# A minibinder on the loops of UlaE

The binder covered a patch of L-ribulose-5-phosphate 3-epimerase UlaE made mostly of loops, where nonpolar side chains and exposed backbone lay among charged residues. All structures and binding effects here were model predictions, and experiments might show something different.

Target sequence: MSPATLRFGYGTNGLTDLRLADALGLLADLGYDGVGLTLDHMHLDPLAPDLTARTREVARRLDRHGLGVTIETGARYVLDPRRKHGPSLLDPDPDGRAARTRLLTLAVRIAADLGAHAVHCFSGVTPENTSDDLAWQRLTEAFGPVLDAASAAGIPLAVEPEPGHLVATLADFHRLRQALGDPEALGLTLDIGHCQCLEPEPPADCIRAAAPWLRHVQIEDMRRGVHEHLPFGDGEIDFPPVLEALAATGYQGLTVVELPRHSHAGPRLAEESLDFLRRAAPDAARAAPARARADGAALEGSTP

Starting binder, 78 residues: SLAAIIEYGKEFFEKVMSNVSDEELKKKLEEVLEAFEKKPEEIMALGESDETEEEMREAVRILRRNLFKAIYFFDYRH

Predicted complex (target, then binder):
């Protein structure tokens, strides 16, 4: 079985100081294959009254730049300026749970309109004074309608195990799949740093175990037991074996750099991150370099 | 083995704790460990088997989740 060519992207949650058009242009110029597009107020605002028109404009820009996309739904305070990731699918208020499922269903529609690889989501943190059993009941009930929408759109819903959430590990992901009857539309977002942070096995082994369900990959450096996304080289992860394992799975989606607390240095880190990943990846898995802007005519004809 | 799984859980707790400087947060994390420690004694009493190893792995997964859950709520409020 031939290893897949790795397709690298960058999360717009690490480029929040740039207009979305400028972020996309930067990533294309650097040679990224795609973008992890967080639905957020500064970029593609999921609550904007003209969202359909904005989504079409994003589609044109992605096409112009030759960029793939995954839709990410981890924006902070998007539904409530006082609740970091709330209301969640686990909220004790059914109206809160419904608000989150509506946002995820909307994200599925945006993903379909953009031809995205997947829609990323996460479970949420179990509220205080809620039993695990009740939290799992609420999670599985809330996922039903979102999975129906994802299946109808032909776009996988890729849940991310997140430190401290109800779904925090690969084991939790498998519990969720089993509780939902192993639906084809439910896939996995695997964050490589989260594997380092708390999984029993090394990240490369996590990748091998997760291979059938991979639909989105997030990547950044991290230290064991510390949930902090770090630039490559500042953490503990040995990346060449990780990238070799990922390529060997045949994974065809995006591998997206996630540095959400580093937007202050976003353009530099986007460039440095791609250079790092290309050097760490096995030769057989490297994408051909993005075709440089051809002669000066293409650059001279472009409006920045 | 059950003992190896428990040791991994306690070693993981120590790793998390070593990166925490706030005394109030340290106390909350110690409470999470204390709540965890009752479960391994119950599982050990059942003896070694594939089933009790899986129960112990689950207990350690819950410990890890609850450590980061406590950190999440502490950071959110502070």
């Amino acid at each position: 079985m031939s290893p897949a060519t790795l397709r690298f992207g960058y999360g717009t949650n690490g480029l929040t100081d740039l207009r979305l058009a400028d972020a996309l242009g930067l990533l294309a110029d650097l040679g990224y294959d795609g973008v992890g597009l967080t639905l957020d107020h500064m970029h593609l605002d999921p609550l904007a009254p003209d969202l359909t028109a904005r989504t079409r404009e994003v589609a044109r820009r992605l096409d112009r730049h030759g960029l793939g996309v995954t839709i990410e739904t981890g924006a902070r305070y998007v539904l409530d300026p006082r609740r970091k990731h709330g209301p969640s699918l686990l909220d004790p208020d059914p109206d809160g749970r419904a608000a989150r499922t509506r946002l995820l269903t909307l994200a599925v529609r945006i993903a379909a309109d953009l031809g995205a690889h997947a829609v990323h989501c996460f479970s949420g943190v179990t509220p205080e004074n809620t039993s695990d059993d009740l939290a799992w009941q609420r999670l599985t009930e809330a996922f039903g309608p979102v999975l129906d929408a994802a299946s109808a759109a032909g776009i996988p819903l890729a849940v991310e195990p997140e430190p401290g959430h109800l779904v925090a590990t690969l084991a939790d992901f498998h519990r969720l799949r089993q509780a939902l009857g192993d639906p084809e539309a439910l896939g996995l977002t695997l964050d490589i740093g989260h594997c380092q942070c708390l999984e029993p096995e090394p990240p490369a082994d996590c990748i091998r175990a997760a291979a059938p369900w991979l639909r989105h990959v997030q990547i950044e450096d991290m230290r064991r037991g510390v949930h902090e996304h770090l630039p490559f080289g500042d953490g503990e992860i040995d990346f060449p074996p990780v990238l070799e394992a990922l390529a060997a799975t045949g994974y065809q989606g995006l591998t997206v750099v996630e540095l959400p607390r580093h937007s202050h240095a976003g353009p530099r880190l986007a460039e440095e991150s791609l250079d790092f990943l290309r050097r760490a990846a096995p030769d057989a898995a490297r994408a051909a370099p993005a075709r440089a802007r051809a002669d000066g005519a293409a650059l001279e004809g472009s409006t920045p | 083995s059950l003992a190896a799984i428990i040791e991994y859980g306690k070693e993981f707790f120590e790793k998390v704790m070593s990166n925490v400087s706030d005394e109030e947060l340290k106390k909350k994390l110690e409470e999470v460990l204390e709540a965890f420690e009752k479960k391994p004694e119950e599982i050990m009493a059942l003896g070694e088997s594939d089933e009790t190893e899986e129960e112990m792995r689950e207990a350690v997964r819950i410990l890890r989740r609850n450590l980061f859950k406590a950190i999440y709520f502490f950071d959110y409020r502070h």

Helix 1 of the binder lay against the target loop around Arg224 and Gly225. Helix 3 ran past the target's Leu198 and Gly164 toward Val125 and Lys84. Each mutant was made from, and compared with, the best design so far, called the parent sequence.

## The middle of helix 3

R65M underperformed the parent sequence in silico by a wide margin. The binder's Arg65 had formed a salt bridge with target Asp132 and rested against Gly164 and His165. With methionine, the binder could not be placed reliably on the target. Methionine is long and flexible but uncharged, so the loss of arginine's polar tip was a likely cause.

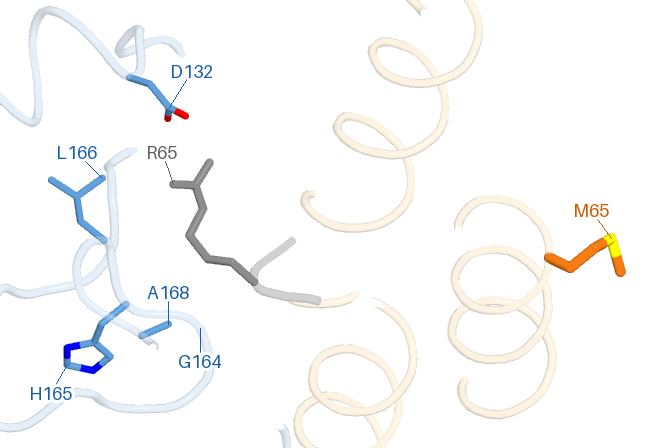
R65M laid onto the parent's pose, with the old side chain gray, the new one orange, and target residues including Asp132, Gly164 and His165 blue. Here and below, any dashes link polar atoms that lie close in one sampled model; the text follows the consensus of the predictions, so the two can differ.

F68Y also fell far below the parent sequence. The binder's Phe68 had nestled among target Pro163, Cys197, Leu198, Gly225 and His227, whereas the mutant gave no dependable complex. Tyrosine adds only a hydroxyl, which suggested that this pocket lacked either the room or a hydrogen-bond partner for it.

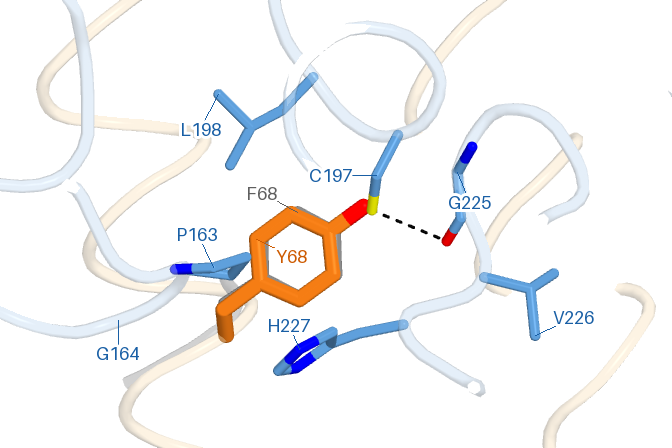
F68Y among target Pro163, Cys197, Leu198, Gly225 and His227.

The K69L mutant underperformed heavily. Lys69 of the binder had lain against target Val125 and hydrogen-bonded to the backbone of Thr126, and no convincing binding mode emerged without it. Leucine might suit a neighboring valine, but its side chain cannot donate a hydrogen bond, which probably mattered here.

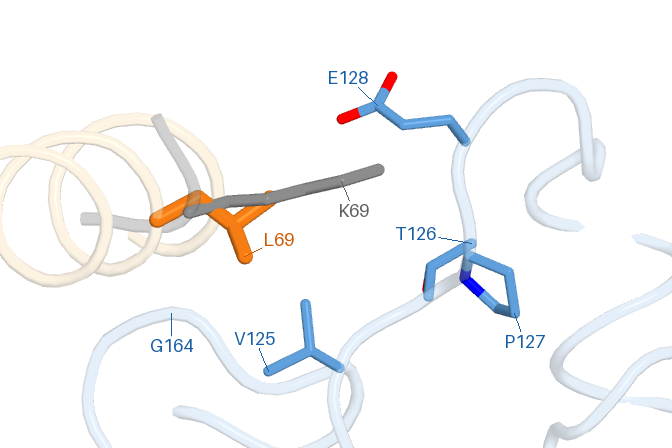
K69L laid onto the parent's pose, near target Val125, Thr126 and Glu128.

## Helix 1 and the target's Arg224 loop

With K15D, the design underperformed the parent sequence. Both lysine and aspartate at this binder position touched target Arg224. An acid beside an arginine might look attractive, but no salt bridge appeared. The short aspartate may have offered too little nonpolar surface to the arginine's stem.

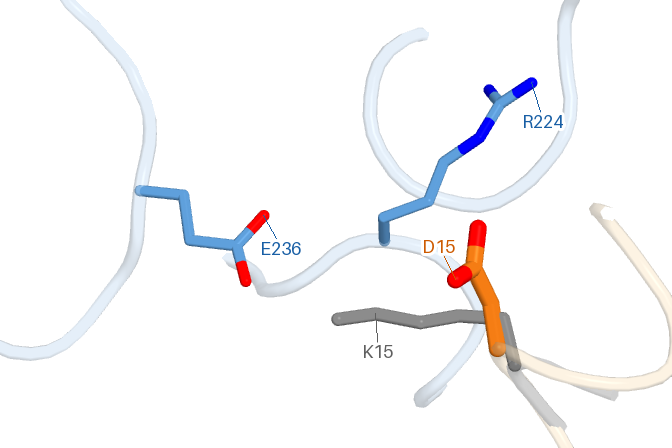
K15D beside target Arg224 and Glu236.

A large drop in silico followed V16S. The binder's Val16 had sat against target Gly225, and the serine mutant had no trustworthy placement. Glycine leaves its backbone open to close packing, and a small polar serine presumably covered it less well than valine.

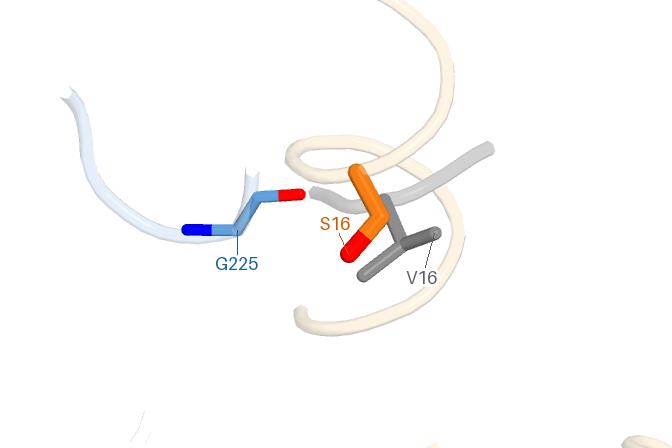
V16S laid onto the parent's pose, facing target Gly225.

K15I outperformed the parent sequence and was carried forward. Like lysine and aspartate, the binder's Ile15 leaned on target Arg224, so the partner stayed the same while the chemistry changed. Isoleucine probably supplied a firmer nonpolar surface while removing a positive charge near the arginine. Since aspartate had also removed that charge and fared worse, nonpolar packing seemed the better explanation for both results.

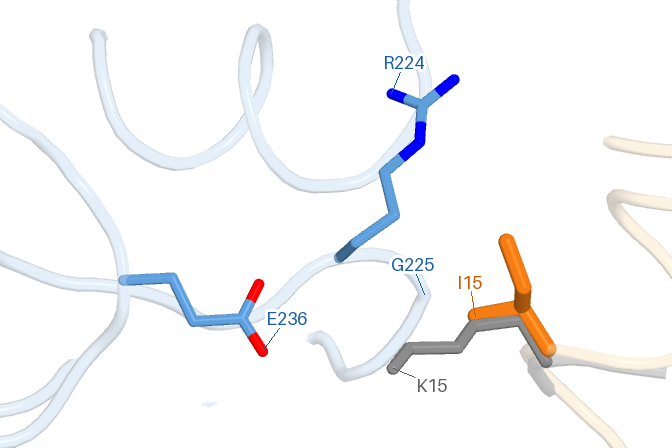
K15I with target Arg224, Gly225 and Glu236.

## The chain ends and the arginines of helix 3

H78N performed on a par with the parent sequence, which now carried Ile15, and was not kept. The binder's C-terminal His78 had made no lasting contact, and asparagine only grazed target Lys84. Neither side chain appeared to contribute much.

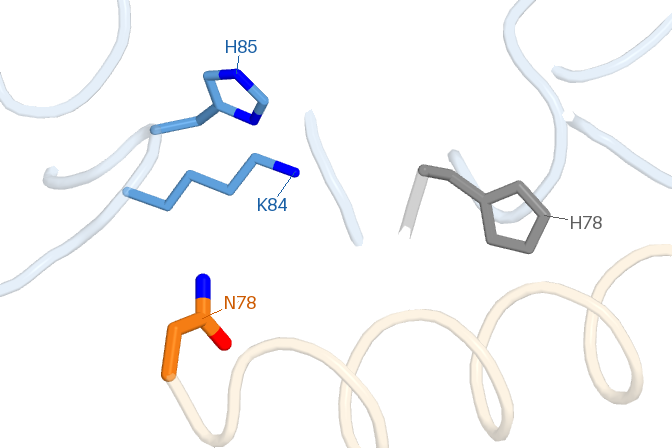
H78N near target Lys84 and His85, with the parent laid onto the mutant's pose.

R65Y underperformed by a large margin. In place of the binder arginine that had paired with target Asp132 and lain along Gly164 and His165, it put a neutral ring, and the modelled complex became unreliable. Bulk and a hydroxyl apparently could not stand in for a flexible, positively charged side chain.

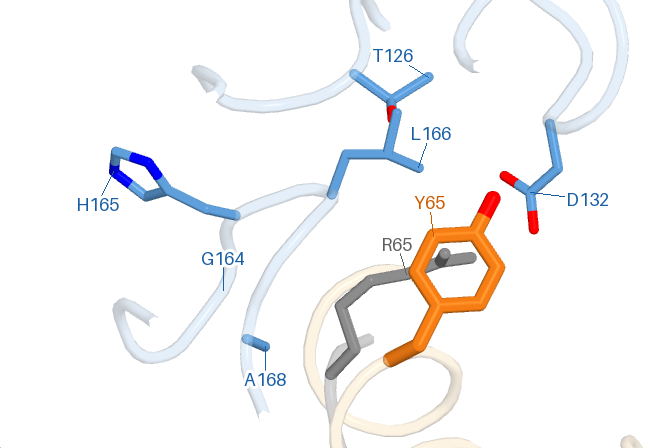
R65Y laid onto the parent's pose, near target Thr126, Asp132, Gly164 and His165.

R65S likewise came out far behind the parent sequence. No credible arrangement was found for this mutant, and serine was presumably too short to reach target Asp132 or cover Gly164 and His165. Methionine, tyrosine and serine differ widely in size and polarity, so their shared outcome pointed to what they all lacked: a positive charge at the end of a long reach.

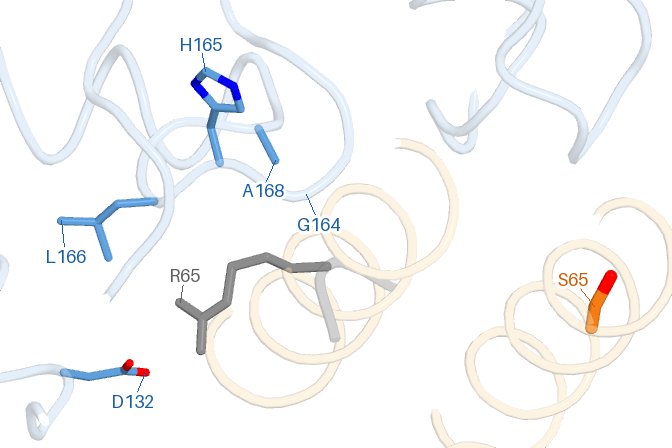
R65S laid onto the parent's pose, near target Asp132, Gly164 and His165.

The L2T mutation sharply underperformed in silico. Leu2, at the start of binder helix 1, had no stable contact with the target, yet the mutant could not be positioned with confidence. The contacts did not explain this. Threonine favors helices less than leucine does, so an effect on the binder's own fold was one possibility.

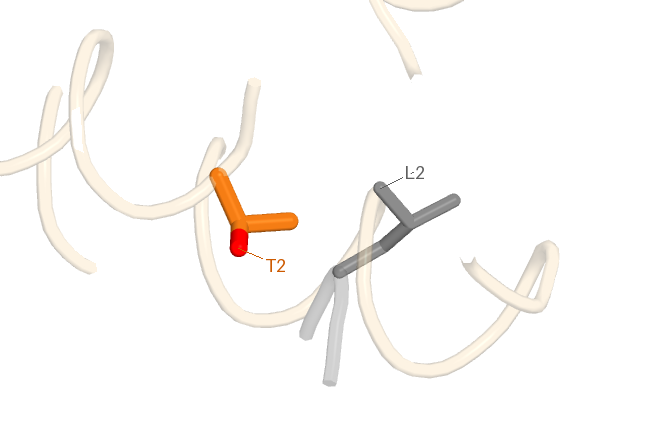
L2T laid onto the parent's pose, with no target residue close enough to draw.

R64P left the design far below the parent sequence. The binder's Arg64 had donated a hydrogen bond to the backbone of target Leu198, and the mutant had no well-defined place on the target. Proline cannot make that bond, and it also lacks the backbone NH that a helix relies on. It may therefore have distorted helix 3 right beside Arg65.

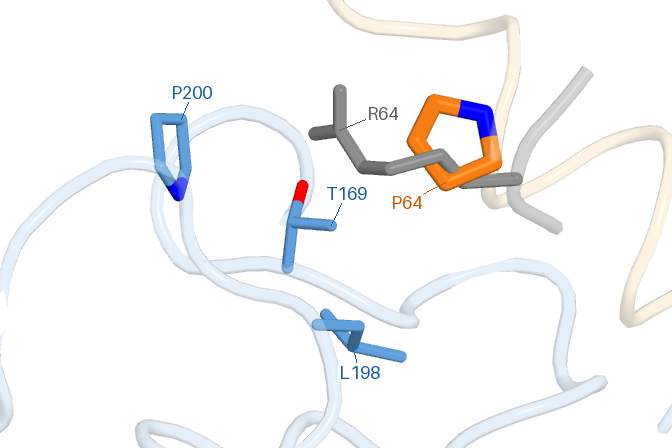
R64P with target Thr169, Leu198 and Pro200.

## Along helix 3 and the loop before it

Y76L outperformed the parent sequence in silico and was retained alongside K15I. In the parent, the binder's Tyr76 had rested on target Lys84, and leucine kept that contact, so the ring and hydroxyl seemed dispensable. The contacts alone did not account for the gain, though leucine's stronger preference for helices may have helped.

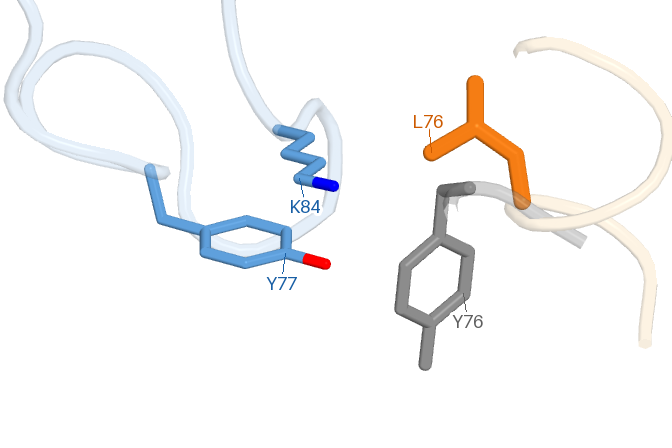
Y76L beside target Tyr77 and Lys84.

The R64Q mutant outperformed that design and became the parent sequence. The binder's Gln64 preserved the hydrogen bond to the backbone of target Leu198 but gave up arginine's contact with Pro200. Nearby, binder Arg61 gained a contact with target Thr169, while binder Arg65 gained a hydrogen bond to the backbone of target His165 and a salt bridge with Asp172.

Unlike proline, glutamine suits a helix and can donate hydrogen bonds. Its smaller, neutral side chain may have let the neighboring arginines settle more closely, an example of how a mutation could act through other residues.

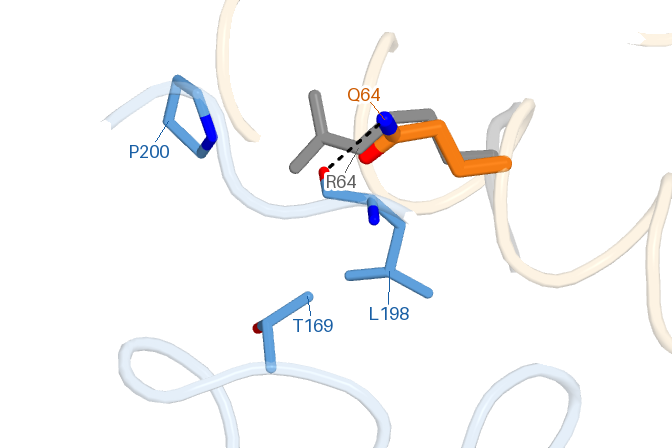
R64Q with target Thr169, Leu198 and Pro200.

F73H made no appreciable difference, and the parent sequence stood. The binder's Phe73 had packed against target Val125 and Glu128, whereas histidine only brushed those residues and Thr126. Looser contact at little cost suggested that this ring mattered less than Phe68.

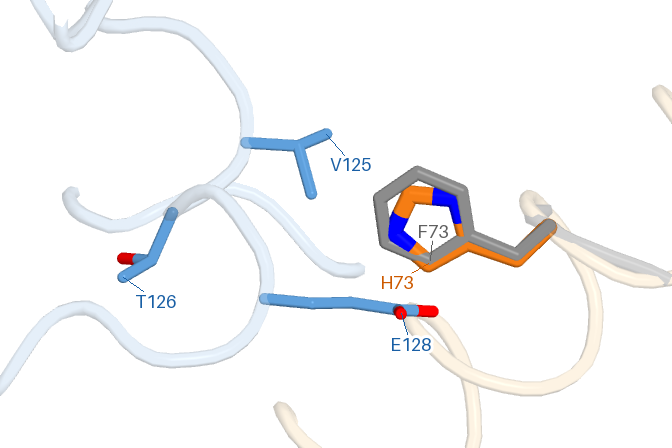
F73H near target Val125, Thr126 and Glu128.

E48D roughly matched the parent sequence and was not adopted. Position 48 lay in a binder loop, where neither residue made sustained contact with the target. Shortening the side chain while keeping its charge probably left the interface undisturbed.

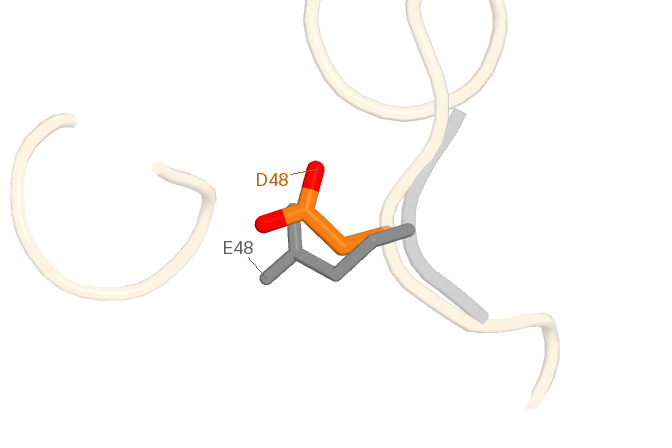
E48D, with no target residue close enough to draw.

## The interface as a whole

The best design combined K15I, Y76L and R64Q. It far outperformed the starting binder in silico, and its interface was predicted with confidence.

Final binder: SLAAIIEYGKEFFEIVMSNVSDEELKKKLEEVLEAFEKKPEEIMALGESDETEEEMREAVRILQRNLFKAIYFFDLRH

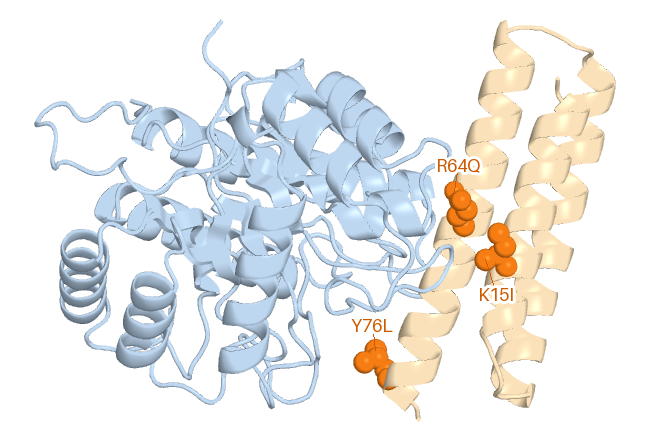
The final complex, with the target pale blue, the binder pale orange, and the side chains changed by K15I, R64Q and Y76L as orange spheres.

The predictions favored an interface built on the middle of binder helix 3. Position 65 called for a long, positive side chain, with arginine reaching target Asp132 and Asp172 and the backbone of His165 and Leu166. Position 68 called for a plain aromatic ring among target Pro163, Cys197 and Leu198. Hydrogen-bond donors were preferred facing the target's backbone, with lysine at 69 for Thr126 and glutamine at 64 for Leu198.

Around this center, the predictions favored aliphatic side chains: binder Ile15 on target Arg224, Val16 on Gly225, and Leu76 on Lys84. The binder's Tyr8, Phe12 and Tyr72 also lined the interface but were never varied, while positions 48, 73 and 78 tolerated the mutations tried.

The changes to avoid, for predicted binding, were a neutral residue at binder position 65, an added hydroxyl at 68, leucine at 69, proline at 64, and short polar side chains at 15 or 16. Leu2 was also best retained, even though it lay outside the interface.